# Fitting an antibody to a helical face of the RNase P protein

A surface that mixes leucines with glutamines and charged residues poses an awkward chemical problem. A binder has to cover the greasy parts while giving nearby polar groups something in exchange for the water they lose. The surface here belonged to the protein component of ribonuclease P from Pseudomonadota, and the binder was an antibody Fv.

Target sequence: MNQASDAVEGFGFSKAKHLVKTDEISSVFSFNNRFSSEHFQVLAKPGKHEFARMAVIVSKKTARLASTRNYIKRVAREIFRLQQHQLAGLDMVIRIRRSFSSAEYPGIEQELLTQLERASQKFTRPQVQEVS

Starting antibody: VH: QVQLQESGPGLVAPSQSLSITCTVSGFPLTFNSVNWVRQPPGKGLEWLGMIAPRGKTAYNSALKSRLSISKDNSKSQVFLKMNSLHTDDTARYYCARLGLSILNYWGQGTTVTVSS VL: DIVLTQSPASLSASVGETVTITCRASGNRMSVRAWYQQKQGKSPQLLVYYLGIRYDGVPSRFSGSGSGTQYSLKINSLQPDDFGSYYCQHQKRSLTFGGGTKLEIK

Predicted structure:
Amino acid sequence: MNQASDAVEGFGFSKAKHLVKTDEISSVFSFNNRFSSEHFQVLAKPGKHEFARMAVIVSKKTARLASTRNYIKRVAREIFRLQQHQLAGLDMVIRIRRSFSSAEYPGIEQELLTQLERASQKFTRPQVQEVS
Amino acid sequence: QVQLQESGPGLVAPSQSLSITCTVSGFPLTFNSVNWVRQPPGKGLEWLGMIAPRGKTAYNSALKSRLSISKDNSKSQVFLKMNSLHTDDTARYYCARLGLSILNYWGQGTTVTVSS
Amino acid sequence: DIVLTQSPASLSASVGETVTITCRASGNRMSVRAWYQQKQGKSPQLLVYYLGIRYDGVPSRFSGSGSGTQYSLKINSLQPDDFGSYYCQHQKRSLTFGGGTKLEIK
């Protein structure tokens, strides 16, 4: 994987783009804009930043081995990172419902993209302009 | 409700510059990427470039030196500029809204002919 | 550079026939994101995307499938309105279209 070329073209994923604060993650869940699939639950709300932010949540119940959880987080972050400019302004949570392996990657990628698209539609759709 | 409409010059001389405006309605440019695609007569689709919600651009590497994409969020307009035109740049030019990796809304396109 | 190879480049078929158009990606990590339909003189329209999800209003006779580097669009029971050109598409940083398949009435 050539991560240097991604950073050169503005596809880097700095630490500031991670949701880490418990209250911010809780805020995404409370917003209740969520979509589920076999391996993922994706939630989204408008964030306070101009860039997209995300957290990946995977429990020991879902994936017992730390190496497996780290792999899953890396995959979810990589997929999100490549979409980050289209998702600008959103705070998103990707909760892992079922473990997966590298052999499943193409299906996993399209599954997650589907849920990311669904979760973002509320904010990319037409806005009704109020007459003052 | 979502609409994209291209407006261009129609006929342009070689070596001159092309400017096309994409006017959008039904979605905010602050949350949506817009792409430019062209199609020469009788040929396939060629992606030219895009502009993301926050203004980041990406271009077709073969054409990058001649292309510039910009926008005005408040006017709901996206602009394509192409310099140093050749007759091979004769094509129908489209703007399209980009979802996550998919072009889900397209304009009607505008034909640009590059001829003396 | 990543290439999408569509086949066939052109195809003649009759109303009522079933046809299959294929799209092959040159790279291991490349998947077809979408198929577009372009009728004569019209703009391209999103037809099928991701793992074969049909866009709103697309009839069930259109189906997409594939995995890895090999993807297909199947059109059952062709209708007169189905004739035109079909393009597959991928995106990583840039967008890439296949070369197109022209579907003509026999």

H: and L: mark the antibody's heavy and light chains, each numbered sequentially, and residues without a prefix belong to the target. All structures and binding effects below were computed, and would need experiments to confirm them. Each variant was built on the incumbent, the best design so far, and compared with it.

## The rim of the site

The first variant combined H:Arg54→Asn, H:Leu98→Gln and L:Lys92→Arg. Predicted verdict: a gain. H:Asn54 kept the arginine's hydrogen bond to the Glu50 backbone and its packing against Glu50 and Ala88, while H:Gln98 lay against Gln86 as the leucine had. L:Arg92 retained the lysine's contact with Leu82, reached Met1 and formed a salt bridge with Glu78, although it also approached the like-charged Arg81.

Elsewhere, L:Ser31 gained a hydrogen bond to Gln110 and L:Gln91 gained one to Gln83. No single replacement could be credited, and all three were carried forward in the new incumbent.

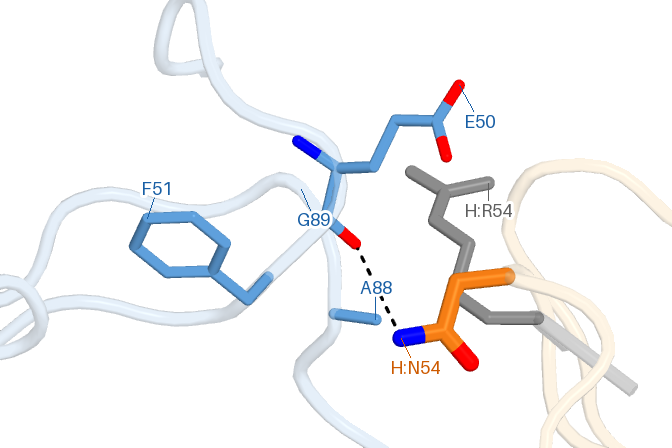
H:Arg54→Asn near Glu50, Phe51, Ala88 and Gly89, with the old side chain in gray, the new one in orange and target residues in blue. Only one of the repeated predictions is pictured each time, with dashes for its possible hydrogen bonds; some don't hold up in repeat predictions, and the text doesn't count them.

H:Ser33→Arg rendered the binder far less potent in the prediction. The serine had only grazed His85 and Gln86. The arginine pressed against Gln86, the antibody shifted, and H:Asn32 lost Thr124 while H:Asn54 lost Glu50. There was probably too little room for such a long, charged side chain, and the serine stayed.

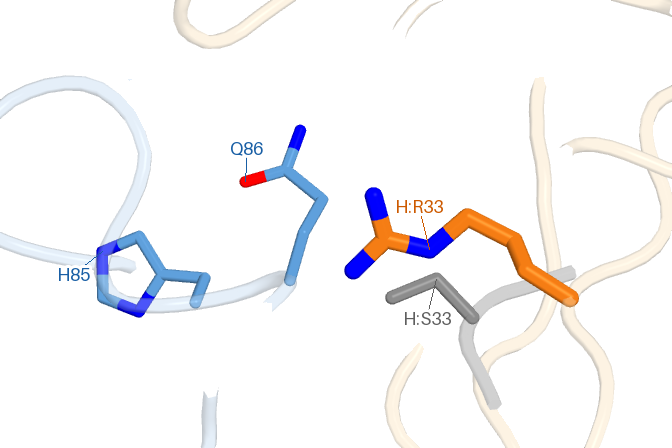
H:Ser33→Arg beside His85 and Gln86.

What H:Phe31→Tyr did to predicted binding was essentially nothing. Either ring rested against Phe123, so the added hydroxyl apparently offered no advantage. The incumbent kept its phenylalanine.

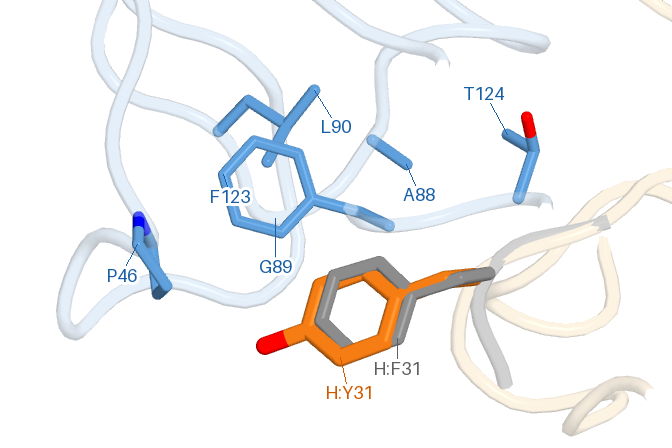
H:Phe31→Tyr among Ala88, Leu90, Phe123 and Thr124.

For L:Arg92→Trp, the computed verdict was neutral, and the arginine was retained. Tryptophan still touched Leu82 but gave up Met1 and the Glu78 salt bridge, while also removing the positive charge near Arg81. Those effects may have cancelled, or the salt bridge may have been worth little to begin with.

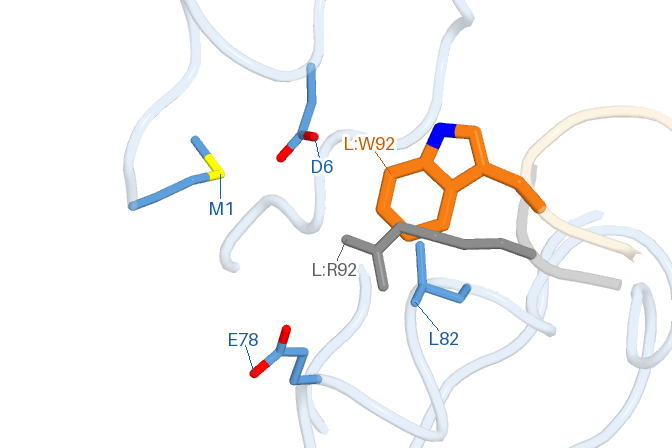
L:Arg92→Trp with Met1, Asp6, Glu78 and Leu82.

## Around the helix bearing Glu117

H:Ser101→Thr made the binder more potent, as modelled. The serine had hydrogen-bonded to Gln83, whereas the threonine only brushed Gln83, Leu113 and Glu117. Next door, H:Ile102 gained contact with Glu117, and L:Met30 settled against Pro106 and Gln110, although the hydrogen bonds to the Thr124 and Glu50 backbones disappeared.

Threonine's branched side chain restricts backbone motion and may have helped position the loop, but the contacts alone did not explain the gain. This variant became the incumbent.

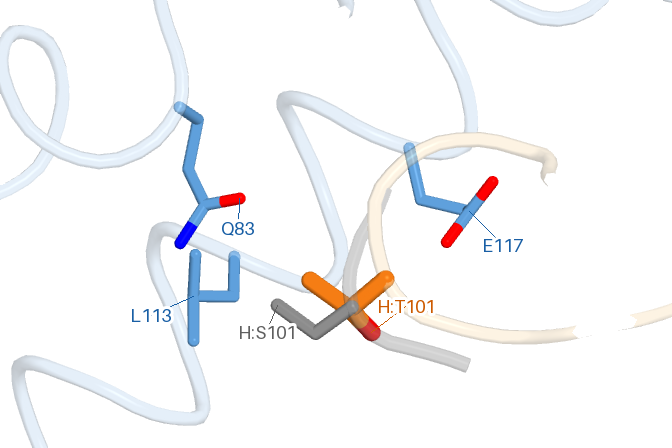
H:Ser101→Thr near Gln83, Leu113 and Glu117.

The predicted effect of H:Asn32→Lys was to improve binding. The asparagine had rested on Thr124, while the lysine made only glancing contact with Gln86, Ser120 and Phe123. The pose shifted, and neighbouring H:Phe31 picked up Thr124, Arg125 and Pro126, even as L:Arg33 lost its salt bridge to Glu109 and H:Asn54 left Ala88.

The benefit therefore seemed indirect, perhaps coming from better seating of the aromatic ring. The lysine joined the incumbent.

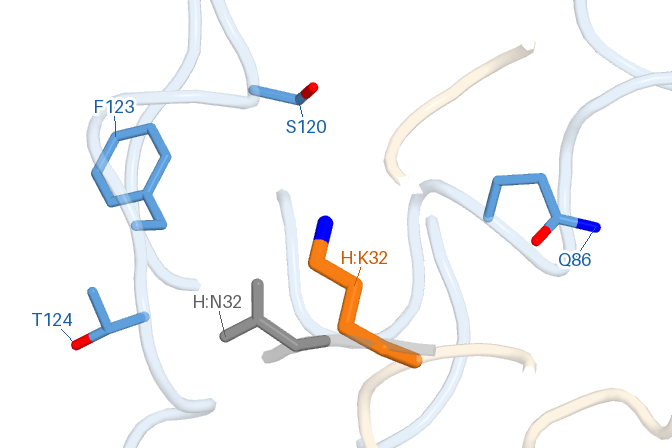
H:Asn32→Lys with Gln86, Ser120, Phe123 and Thr124.

Next came H:Phe27→Thr, H:Tyr59→Lys and L:Tyr50→Asn together. Predicted verdict: a loss. Heavy-chain position 27 hardly reached Thr124 with either residue, and position 59 had no lasting target contact. L:Tyr50, however, had stretched across Gln110, Leu113, Thr114 and Glu117 and hydrogen-bonded to Glu117. Asparagine kept only Thr114.

Tyrosine pairs a broad ring with a polar tip, which suits a mixed surface. Its removal was the likeliest cause, although the other replacements could have disturbed the antibody itself. None was kept.

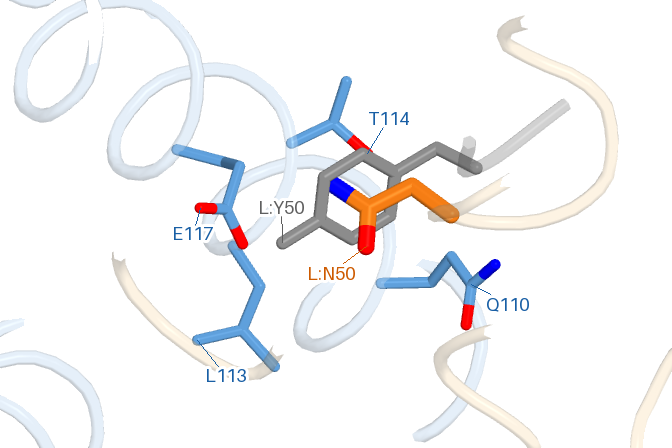
L:Tyr50→Asn against Gln110, Leu113, Thr114 and Glu117.

## CDR-H1, CDR-H2 and the target's loops

H:Phe31→Tyr, tried on the current incumbent, left the binder neither more nor less potent in the prediction. Phenylalanine had lain along the stretch from Phe123 to Pro126. Tyrosine kept Pro126 but otherwise turned to Glu50, Ala88 and Gly89, apparently an even trade. Phenylalanine stayed.

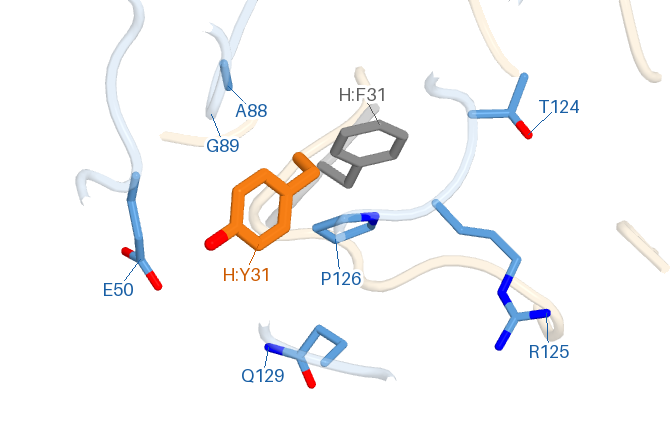
H:Phe31→Tyr between Glu50, Ala88 and Gly89 and the stretch containing Thr124, Arg125 and Pro126.

H:Gly55→Ala did essentially nothing to computed binding. Neither residue maintained contact with the target, so the extra methyl group had no evident partner. It was not adopted.

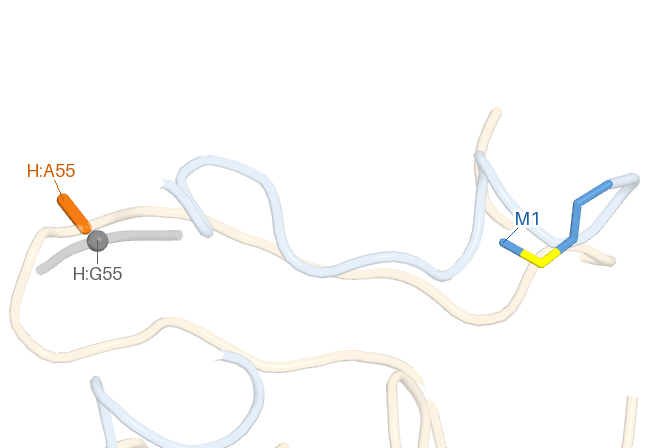
H:Gly55→Ala, with the target's Met1.

Another variant brought together H:Phe31→Trp, H:Lys56→Gln and L:Tyr49→Leu. Predicted verdict: a loss. The larger tryptophan kept Arg125 and Pro126 but lost Phe123 and Thr124. H:Gln56 touched Gly10 in place of the lysine's partner, His85.

L:Tyr49, a framework residue, had lain against Glu117 and Gln121 and hydrogen-bonded to the latter. Leucine, shorter and without a hydroxyl, scarcely reached either. Any of these changes could have contributed, and the incumbent stood.

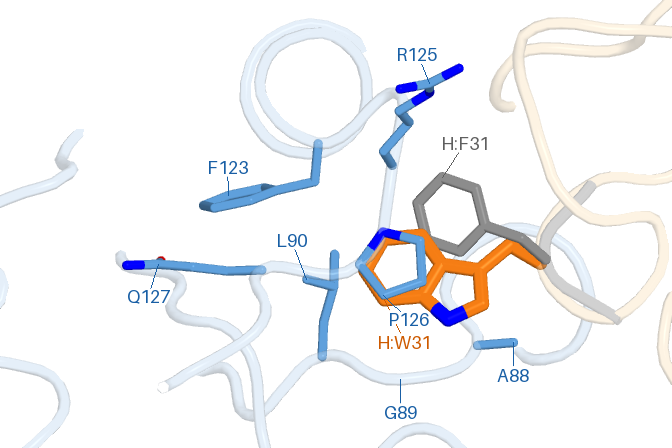
H:Phe31→Trp near Ala88, Leu90, Phe123, Arg125 and Pro126.

H:Asn54→Gln left the binder's modelled potency about the same. By this point the asparagine was hydrogen-bonding to His85, and the longer glutamine bonded to the Glu50 backbone instead. One polar partner seemed as good as the other, and asparagine was retained.

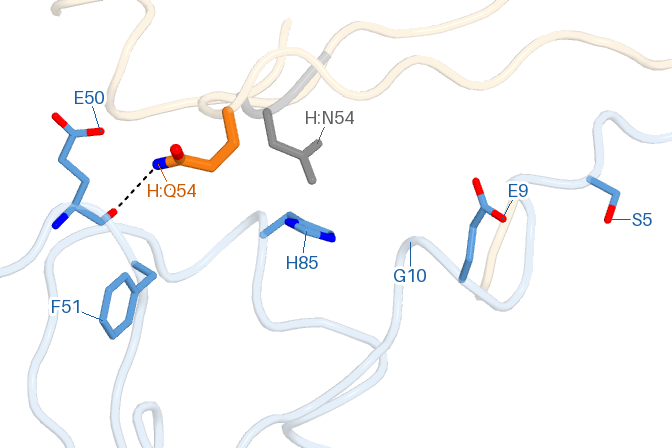
H:Asn54→Gln with Glu50, Phe51 and His85.

## The leucine patch and its surroundings

What H:Pro28→Asp, H:Thr101→Ser and L:Tyr50→Glu jointly did to predicted binding was reduce it sharply. Aspartate abandoned the proline's contact with Pro126, and nearby H:Phe31 lost Phe123, Thr124 and Arg125. The threonine had by now settled against Leu113 and was hydrogen-bonding to Glu117 through both side chain and backbone. Serine kept only the backbone bond.

L:Glu50 retained just Thr114 from the tyrosine's footprint and put a negative charge close to Glu117. Repulsion and lost packing probably both mattered, though their shares could not be separated. All three replacements were dropped.

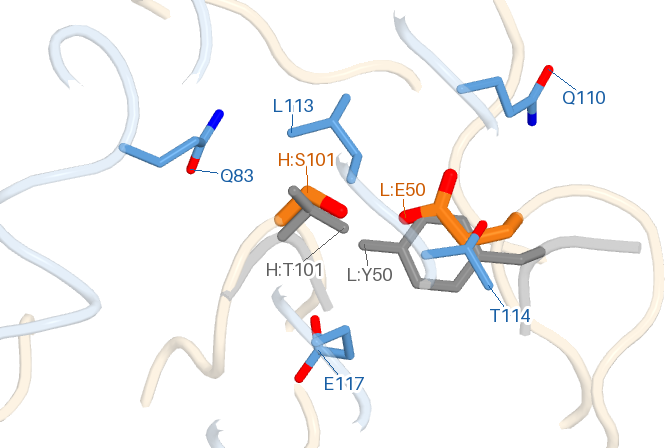
L:Tyr50→Glu and H:Thr101→Ser around Gln83, Gln110, Leu113, Thr114 and Glu117.

The combination of H:Phe31→Trp, H:Asn54→His and H:Leu100→Glu was also assessed. Computed verdict: a large loss. The complex could not be modelled reliably, so any explanation had to come from the incumbent's contacts.

There, H:Phe31 lay along Phe123 to Pro126 and H:Asn54 bonded to His85. H:Leu100 nestled among Gln83, Leu87, Leu113, Leu116 and Glu117, with its backbone hydrogen-bonded to Glu117. A carboxylate would be costly to bury among leucines and beside another acid, making H:Leu100→Glu the main suspect, although it was never tested alone. The variant was set aside.

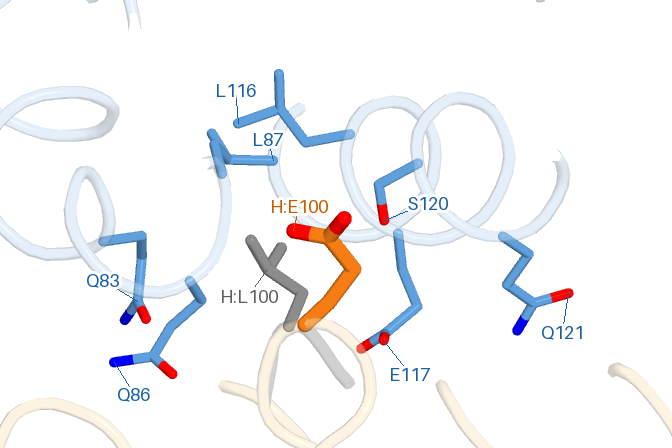
H:Leu100→Glu, with the variant laid onto the earlier design's pose, near Gln83, Leu87, Leu116 and Glu117.

H:Ala58→Asn rendered the binder neither more nor less potent in the prediction. Neither side chain engaged the target consistently, and alanine stayed.

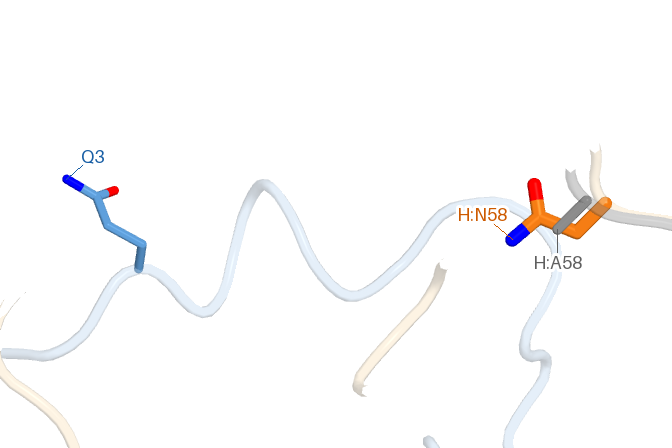
H:Ala58→Asn, with the target's Gln3.

## The whole interface

The best design overall carried H:Asn32→Lys, H:Arg54→Asn, H:Leu98→Gln, H:Ser101→Thr and L:Lys92→Arg. It was predicted to bind far better than the starting antibody, and its interface was modelled with confidence.

Final antibody: VH: QVQLQESGPGLVAPSQSLSITCTVSGFPLTFKSVNWVRQPPGKGLEWLGMIAPNGKTAYNSALKSRLSISKDNSKSQVFLKMNSLHTDDTARYYCARQGLTILNYWGQGTTVTVSS VL: DIVLTQSPASLSASVGETVTITCRASGNRMSVRAWYQQKQGKSPQLLVYYLGIRYDGVPSRFSGSGSGTQYSLKINSLQPDDFGSYYCQHQRRSLTFGGGTKLEIK

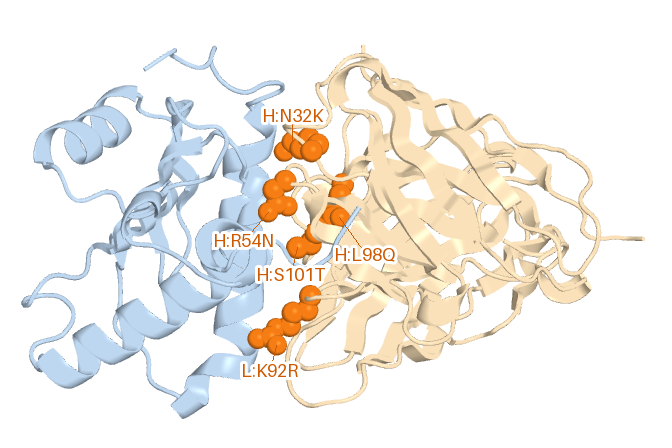
The final complex, with the target in pale blue, the binder in pale orange and side chains that differ from the start as orange spheres.

The predictions favored a nonpolar centre ringed by side chains that could both pack and hydrogen-bond. H:Leu100 covered Leu87, Leu113 and Leu116, with threonine preferred to serine beside it at H:101. L:Tyr50 and L:Tyr49 lay along the same helix, bonding to Glu117 and Gln121. The case for the leucine and both tyrosines rested on their contacts and on combined replacements.

At the rim, the models favored lysine over asparagine at H:32 and a small serine at H:33, which ended up hydrogen-bonded to Gln86. They accepted phenylalanine or tyrosine at H:31 and either amide at H:54. L:Arg92 finished in a salt bridge with Glu109, though tryptophan had been tolerated there earlier. The replacements at H:55 and H:58, away from steady contact, offered nothing.

The changes to avoid, on these predictions, were a long, charged side chain at H:33 and, more tentatively, smaller residues in place of the light-chain tyrosines or acids near the leucine patch and Glu117.